# Editing an antibody against a Nitrospinaceae DUF2158 domain-containing protein

Target, a DUF2158 domain-containing protein from Nitrospinaceae: MLCMKVKVGDCLYEPLSRNNGEVTQIINHPNGKLVTVRWRVDDFPPHDTEHFYSKLIKSIKKGELEYSPGPDNQPH

Starting antibody Fv, with heavy (H:) and light (L:) chains each numbered sequentially: VH: QVQLQESGGGLVQPRGSLKLSCAASGFTFSDYVMNWVRQAPGKGLEWVARIKYKKYNYATYYADSVRDRFTISRDDSQSMLYLQMNNLKTEDTGIYYCVRGMGEDKKQYWGQGTTLTVSS VL: DIQLTQSPSSLAVSAGEKVTMNCKSSQNILGEHDGKNYLAWYRQKPGQSPKLLIYWASTRASGVPDRFTGSGSGTDFTLTISSVQAEDLAVYYCKQMFSGSTFGGGTKLEIK

Modelled complex:
């Protein structure tokens, strides 16, 4: 089982809404890492959401979000 | 200043073809989602097609009414948006607007429109 | 595609009156991970291109007077004009952007 590691610059996609997101920040917090995602909805301004890292990983494992490495984070 | 200028409209017979153009200026065209929206005479608005930009592999989306007949495309080097329309029907008659999606500036821009008439 | 049903199809009011118009979506357009309603409102004055009034169901676009208020969530949305002015004579459209894009059929507002 591959251990998933989300990094700044990685991409998210929400299939239900066809919404594209990018991880713009990850910071340490006493209750766990916080991940900022910037969403780009067609014809709406970009907007940010914050997620606990563990909750974001759960959403990806459930298939509610699709994850792909960003251009600078691709495996060699 | 953001400007969108549609052109290429005209009179066409049913089953004919026509290509619309939209010249964009005043913003970084390659960073924006672009759309075509149409309006038949005396009728409401109908979204026609959307094209994303390079980051999203230029993904395209079409209304069911035009799927397989219309092709949206863009030329980022010339800041041009296009709509190739084939197998035209009388119900395709209307004003076609070029529309820039919103970005960080939180503004949406529409062109003045170009008129297509499909008539025998 | 998601269907949007607007009501009423037309109405006429006197200047200064309050106007309410509705938009109903055939499916929920509330985003699961961002809590945003993927609905916008547009105004099209006679002979003009449409203009964005409201996005995310309730956020006014730049330069839009505060007499315009968008509300609702999920499937039921409302545009309210608190004190109609003569310049508000137009057709008003809702638009969803949750999956593709769809416009409603429009509500025509006339000023007596």
């Amino acid at each position: 089982m591959l251990c998933m590691k989300v990094k700044v610059g990685d991409c998210l996609y929400e299939p239900l809404s066809r919404n594209n997101g990018e991880v713009t920040q990850i910071i340490n917090h006493p209750n766990g890492k916080l991940v900022t995602v910037r969403w780009r909805v067609d014809d709406f301004p970009p907007h940010d959401t914050e997620h606990f890292y563990s909750k974001l990983i759960k959403s990806i494992k459930k298939g509610e979000l699709e994850y792909s490495p960003g251009p600078d984070n691709q495996p060699h | 200043q953001v400007q969108l200028q549609e052109s290429g409209g005209g009179l066409v017979q049913p089953r004919g073809s026509l290509k619309l153009s939209c010249a964009a200026s005043g913003f970084t065209f390659s960073d924006y989602v672009m759309n075509w929206v149409r309006q038949a005479p005396g009728k409401g608005l109908e979204w026609v097609a959307r094209i994303k930009y390079k980051k999203y592999n230029y993904a395209t989306y079409y209304a069911d009414s035009v799927r397989d007949r219309f092709t949206i495309s863009r030329d980022d080097s010339q800041s041009m948006l296009y709509l190739q329309m084939n197998n035209l029907k009388t119900e395709d008659t209307g004003i076609y607007y070029c529309v820039r999606g919103m970005g960080e500036d939180k503004k949406q821009y529409w062109g003045q429109g170009t008129t297509l008439t499909v008539s025998s | 595609d998601i269907q949007l049903t607007q009501s009423p199809s037309s109405l006429a009011v006197s200047a200064g009156e309050k106007v309410t118009m509705n938009c109903k979506s055939s499916q929920n357009i509330l985003g699961e991970h961002d809590g945003k309603n993927y609905l916008a409102w547009y105004r099209q004055k006679p002979g003009q291109s449409p203009k964005l009034l409201i996005y995310w169901a309730s956020t006014r676009a730049s330069g839009v007077p505060d007499r315009f208020t968008g509300s609702g969530s999920g499937t039921d949305f409302t545009l309210t004009i608190s004190s109609v002015q003569a310049e508000d004579l137009a057709v008003y459209y809702c638009k969803q952007m949750f999956s593709g894009s769809t416009f409603g059929g429009g509500t025509k507002l006339e000023i007596k």

All structures and binding outcomes described here come from a prediction model, and none has been measured.

## L:Asp34Phe and L:Tyr38Arg

True or false: the L:Asp34Phe, L:Tyr38Arg variant is predicted to bind less tightly than the starting design. False; predicted binding is roughly equal.

Both edits lie in CDR-L1. L:Asp34 hydrogen-bonds to target His47, while the phenylalanine lies against Trp39, Val41 and His47 and bonds to the last through backbone. L:Arg38 gives up the tyrosine's contacts with target Asn19 and Val41 for a salt bridge to Glu14 and a hydrogen bond to Ser17. Gains and losses may cancel, and the starting design remains the current lead.

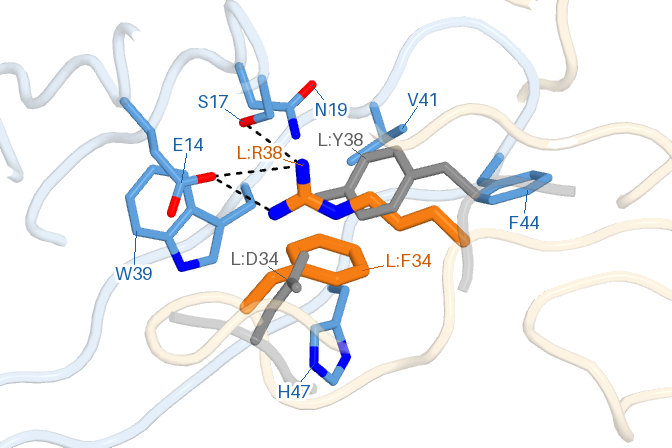
L:Tyr38Arg and L:Asp34Phe near target Glu14, Ser17, Trp39, Phe44 and His47, with old side chains gray, new ones orange and target residues blue. Here and below, any dashes link polar atoms that lie close in one sampled model; the text follows the consensus of the predictions, so the two can differ.

## H:Gln108Glu and L:Lys36Arg

In choosing which designs to keep, should we expect H:Gln108Glu with L:Lys36Arg to bind worse than the current lead? No, about the same, and neither edit is kept.

H:Gln108, in CDR-H3, only grazes target Asp43, and the glutamate finds no lasting partner. In CDR-L1, arginine rests against target His47 as lysine does. A peripheral edit and a swap between long, positive side chains seem to leave the essentials alone.

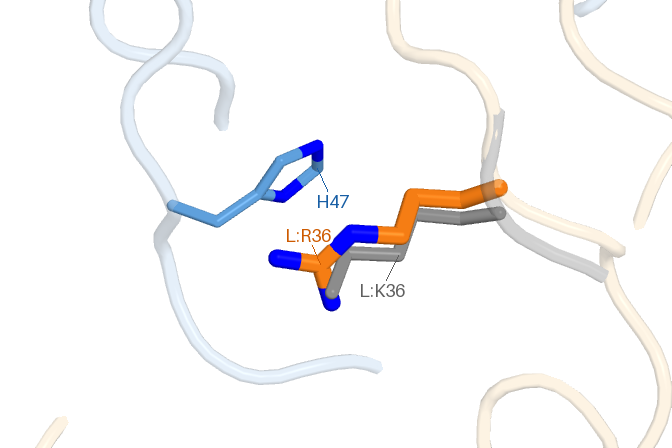
L:Lys36Arg beside target His47.

## L:Tyr38Asn and L:Lys95Arg

Does the L:Tyr38Asn, L:Lys95Arg variant represent a predicted improvement? No; it is neither better nor worse, so the current lead stands.

The smaller L:Asn38 still touches target Phe44 but loses Val41 and the hydrogen bond to Asn19, which L:Asp34 takes over. In CDR-L3, L:Arg95 preserves the lysine's salt bridge to target Asp43, suggesting that either positive side chain can serve that carboxylate.

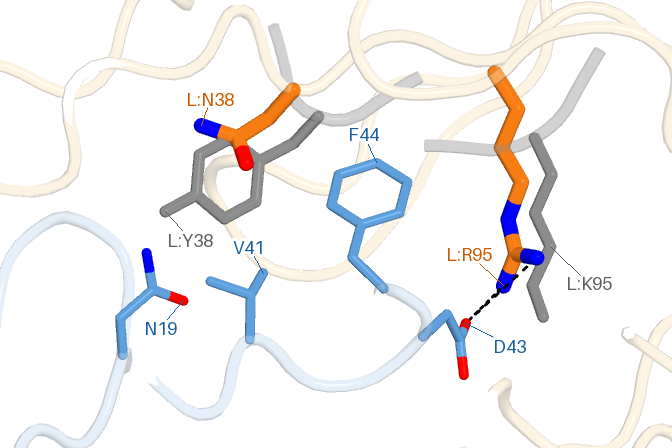
L:Tyr38Asn and L:Lys95Arg with target Asn19, Val41, Asp43 and Phe44.

## H:Tyr53Trp and L:Phe98Ser

True or false: H:Tyr53Trp with L:Phe98Ser weakens predicted binding. False; the variant roughly matches the current lead and is set aside.

In CDR-H2, tryptophan's larger ring settles against target Arg40, which the tyrosine only skims. In CDR-L3, serine gives up the phenylalanine's packing with target Leu16 and Ser17. One change may offset the other, or both may matter little.

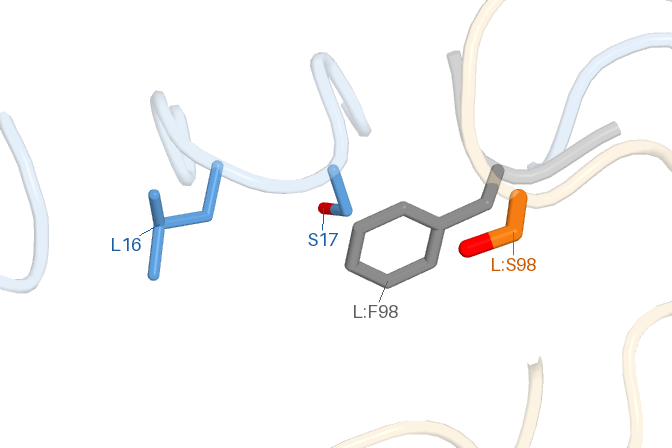
L:Phe98Ser next to target Leu16 and Ser17.

## H:Lys52Arg and L:Glu32Leu

Should we expect the variant with H:Lys52Arg and L:Glu32Leu to bind worse? No, it is predicted to bind better, and it becomes the current lead.

H:Lys52, in CDR-H2, hydrogen-bonds to target Asn20. Arginine's broad, charged tip instead bonds to the backbone of Arg18 and forms a salt bridge with Asp42. In CDR-L1, L:Glu32 sits close to target Glu64, another negative charge, whereas neutral leucine nestles against it. Adding an attraction and removing a repulsion could both help, and this variant cannot divide the credit.

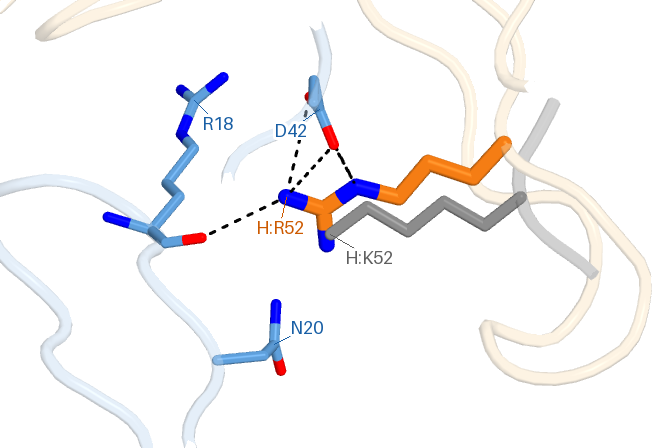
H:Lys52Arg among target Arg18, Asn20 and Asp42.

## H:Met102Trp and H:Glu104Val

Do H:Met102Trp and H:Glu104Val improve predicted binding? No, they are a regression, and both are discarded.

Both sit in CDR-H3. Tryptophan covers target Asp43, Phe44 and Pro45 as methionine does, but the backbone hydrogen bond to Asp43 disappears. H:Glu104 pairs with target Arg38 and Arg40 and touches Pro46, while the short, uncharged valine holds none of them. Losing the charge pairing is a plausible cause, though the bulky tryptophan may contribute.

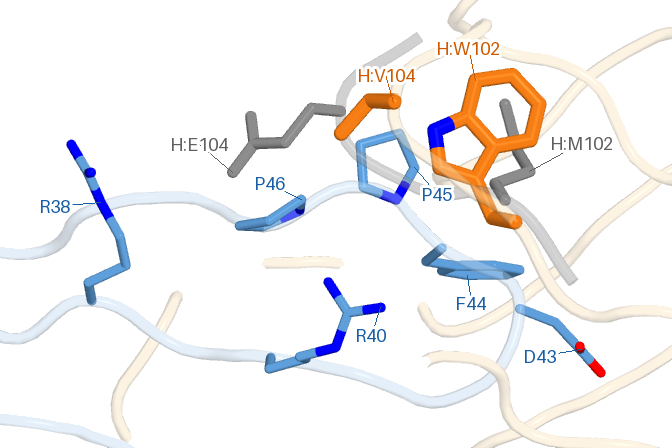
H:Met102Trp and H:Glu104Val with target Arg38, Arg40 and the stretch from Asp43 to Pro46.

## H:Arg50Ser and L:Lys36Asn

True or false: the H:Arg50Ser, L:Lys36Asn variant is predicted to bind less tightly than the current lead. True, far less tightly, and it is dropped.

H:Arg50, in CDR-H2, forms salt bridges with both target Asp42 and Asp43, and L:Lys36 leans on His47. The variant's placement on the target is too uncertain to read new contacts from. Serine has neither the length nor the charge to hold two aspartates, which makes it the likelier culprit, but the asparagine cannot be ruled out.

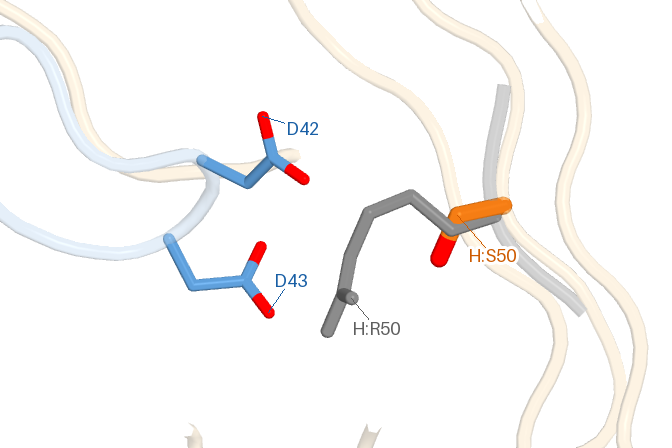
H:Arg50Ser near target Asp42 and Asp43, with the variant laid onto the earlier design's pose.

## L:Leu39Gln

Would L:Leu39Gln alone be expected to bind worse than the current lead? No, about the same, and it is not carried forward.

Leucine and glutamine at this CDR-L1 position both make only glancing contact with target Phe44. A switch from nonpolar to polar probably matters little when the side chain is so loosely involved.

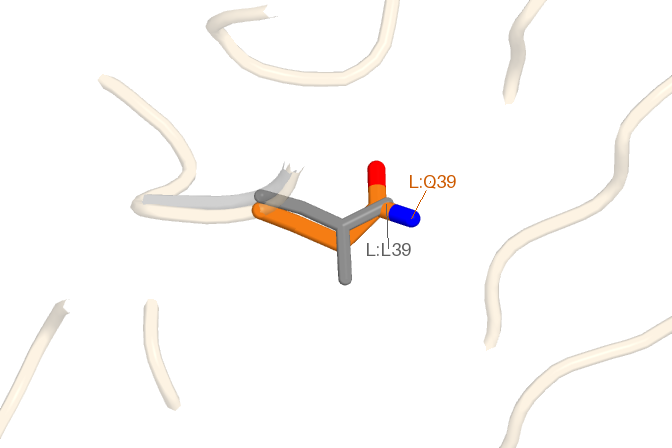
L:Leu39Gln, with no target residue close enough to be drawn.

## H:Asn35Thr and L:Lys95Asn

Is H:Asn35Thr with L:Lys95Asn a predicted improvement? No, it is a step backward, and the current lead stays.

H:Asn35, in CDR-H1, hydrogen-bonds to target Asp43, and L:Lys95 forms a salt bridge with the same residue. Threonine scarcely reaches it, and L:Asn95 loses steady contact with the target. A carboxylate enclosed in an interface needs partners to replace the water it sheds, so removing these together probably explains the decline.

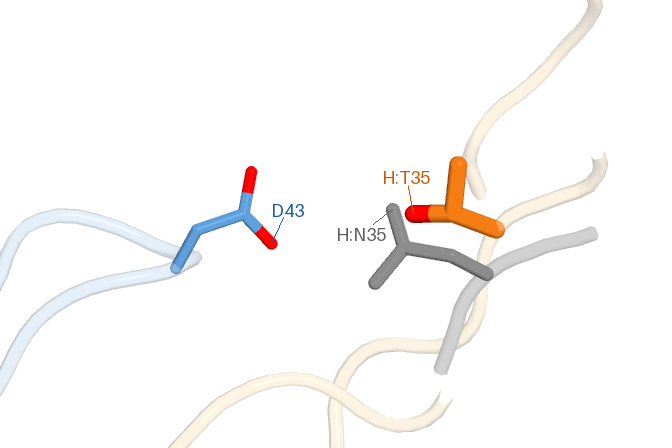
H:Asn35Thr beside target Asp43.

## H:Val33Gln and L:Asp34Ser

True or false: H:Val33Gln with L:Asp34Ser lowers predicted binding. True, and neither edit is kept.

H:Val33, in CDR-H1, sits against target Asp42. L:Asp34 hydrogen-bonds to target Asn19 and His47 and touches Trp39. No reliable arrangement emerges for the variant, so its contacts cannot explain the result. Glutamine might crowd Asp42, or serine might be too small to bridge the aspartate's neighbours. The earlier phenylalanine variant suggests that L:34 need not be charged.

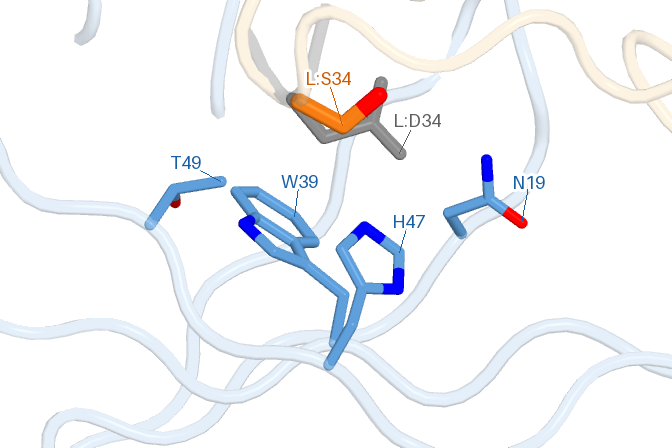
L:Asp34Ser near target Asn19, Trp39, His47 and Thr49.

## H:Met102Leu and L:Tyr38Lys

As we sort the designs, should H:Met102Leu with L:Tyr38Lys be expected to bind worse? No, about the same as the current lead, which is retained.

Leucine keeps the methionine's nonpolar contact with target Asp43, Phe44 and Pro45, though not its backbone hydrogen bond. That bond therefore seems an unlikely sole reason for the H:Met102Trp variant's decline. L:Lys38 loses target Ser17 and Asn19 but still lies along Val41 and Phe44. Every residue tried at L:38 keeps touching Phe44, which may explain the tolerance there.

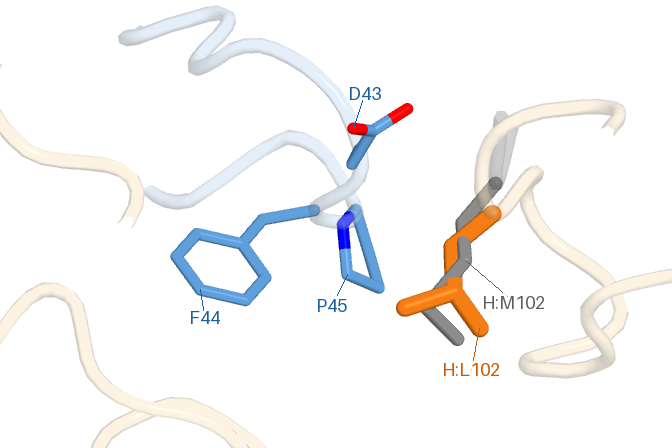
H:Met102Leu against target Asp43, Phe44 and Pro45.

## H:Arg52Lys and H:Gly103Ile

Does the H:Arg52Lys, H:Gly103Ile variant improve on the current lead? No, the prediction is a regression, and both edits are rejected.

The restored lysine hydrogen-bonds to target Asn20 and the Arg18 backbone but lacks the salt bridge to Asp42. In CDR-H3, isoleucine hardly meets target Pro45 and Pro46, much like glycine. The result fits a preference for arginine at H:52, although replacing a flexible glycine could also strain the loop, and L:Leu32 loses its contact with target Glu64.

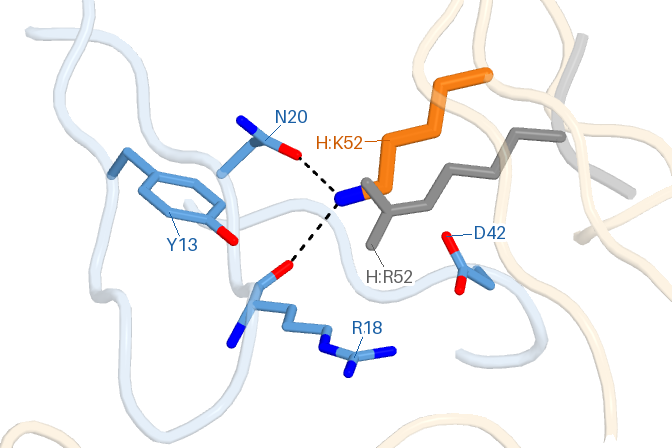
H:Arg52Lys with target Arg18, Asn20 and Asp42.

## L:Met97Ala

True or false: the L:Met97Ala variant is predicted to bind less tightly than the current lead. False; it is predicted to bind more tightly and takes over as the current lead.

In CDR-L3, methionine presses against target Asp43 and Phe44, while alanine touches only Phe44. The gain belongs to this single edit, yet no new contact accounts for it. Perhaps the small side chain relieves crowding around Asp43 and its polar partners.

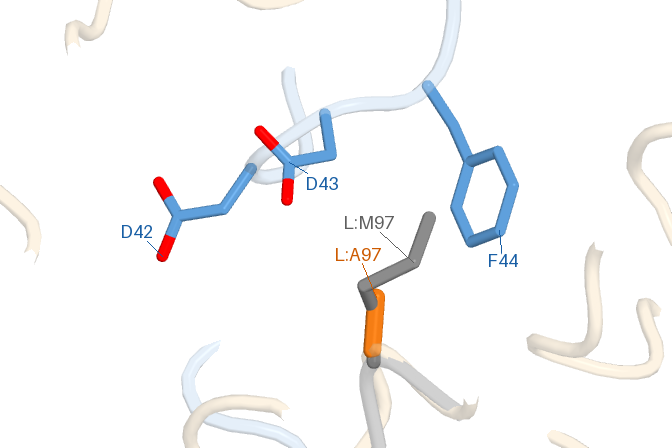
L:Met97Ala near target Asp42, Asp43 and Phe44.

## L:Lys36Arg and L:Phe98Ile

Should we expect L:Lys36Arg with L:Phe98Ile to bind worse than the current lead? Yes, worse, so the pair is left behind.

L:Arg36 again keeps the contact with target His47. L:Ile98 retains target Ser17 but loses Leu16, and L:His33 and L:Asp34 both lose touch with Trp39. Since arginine was tolerated earlier, suspicion falls on isoleucine. However, the L:Phe98Ser variant also lost Leu16 without a net predicted cost, so that contact alone does not settle the cause.

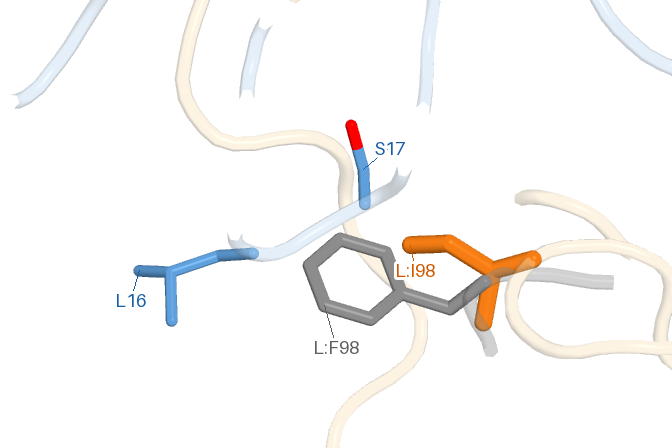
L:Phe98Ile next to target Leu16 and Ser17.

## L:Leu30Ile and L:Ser99Leu

Does the L:Leu30Ile, L:Ser99Leu variant represent a predicted improvement? Yes, an improvement, and both edits are kept.

Neither leucine nor isoleucine at L:30, in CDR-L1, has a steady target contact. In CDR-L3, L:Ser99 only brushes target Arg18, whereas the larger leucine fits against both Ser17 and Arg18. That added packing is the more visible explanation, though L:Ile30 could help indirectly by shaping its loop.

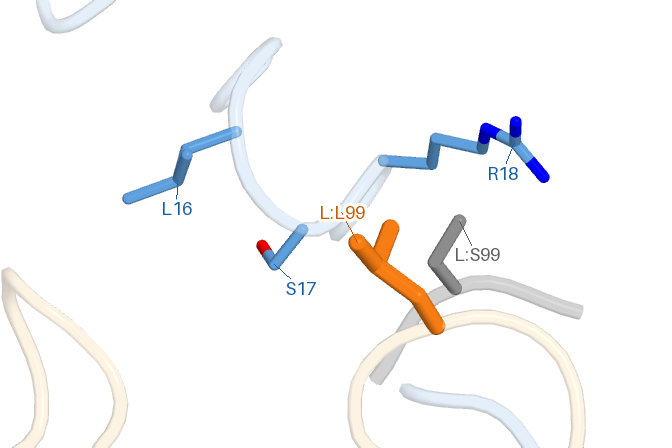
L:Ser99Leu alongside target Leu16, Ser17 and Arg18.

## The resulting design

The best design overall carries H:Lys52Arg, L:Leu30Ile, L:Glu32Leu, L:Met97Ala and L:Ser99Leu. It is predicted to bind far better than the start, with a confidently modelled interface.

Final sequence: VH: QVQLQESGGGLVQPRGSLKLSCAASGFTFSDYVMNWVRQAPGKGLEWVARIRYKKYNYATYYADSVRDRFTISRDDSQSMLYLQMNNLKTEDTGIYYCVRGMGEDKKQYWGQGTTLTVSS VL: DIQLTQSPSSLAVSAGEKVTMNCKSSQNIIGLHDGKNYLAWYRQKPGQSPKLLIYWASTRASGVPDRFTGSGSGTDFTLTISSVQAEDLAVYYCKQAFLGSTFGGGTKLEIK

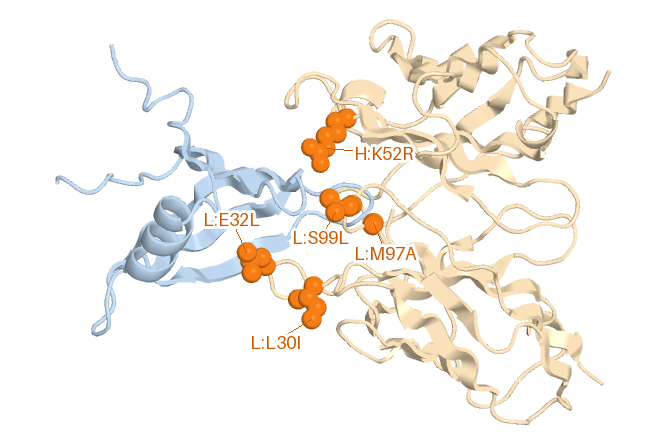
The whole final complex, with the target pale blue, the binder pale orange and side chains that differ from the start as orange spheres.

## What this target wants from a binder

The predictions favor positive charges and hydrogen-bond donors around target Asp42 and Asp43: arginine at H:50 and H:52, asparagine at H:35, and lysine or arginine at L:95. Nearby, they favor a small alanine at L:97.

Target Phe44 and Pro45 take nonpolar cover from methionine or leucine at H:102 and from the rings of L:Tyr55 and L:Trp56. Around this core, the favored designs offer H:Glu104 to target Arg40, neutral L:Leu32 to Glu64, and L:Leu99 to Ser17 and Arg18. L:38 appears to accept varied side chains.

The predictions argue against stripping Asp42 or Asp43 of partners, removing the acid that faces the target's arginines, or placing an acid beside Glu64. Most of these preferences come from paired edits, so they are less certain for any one residue than for the pair.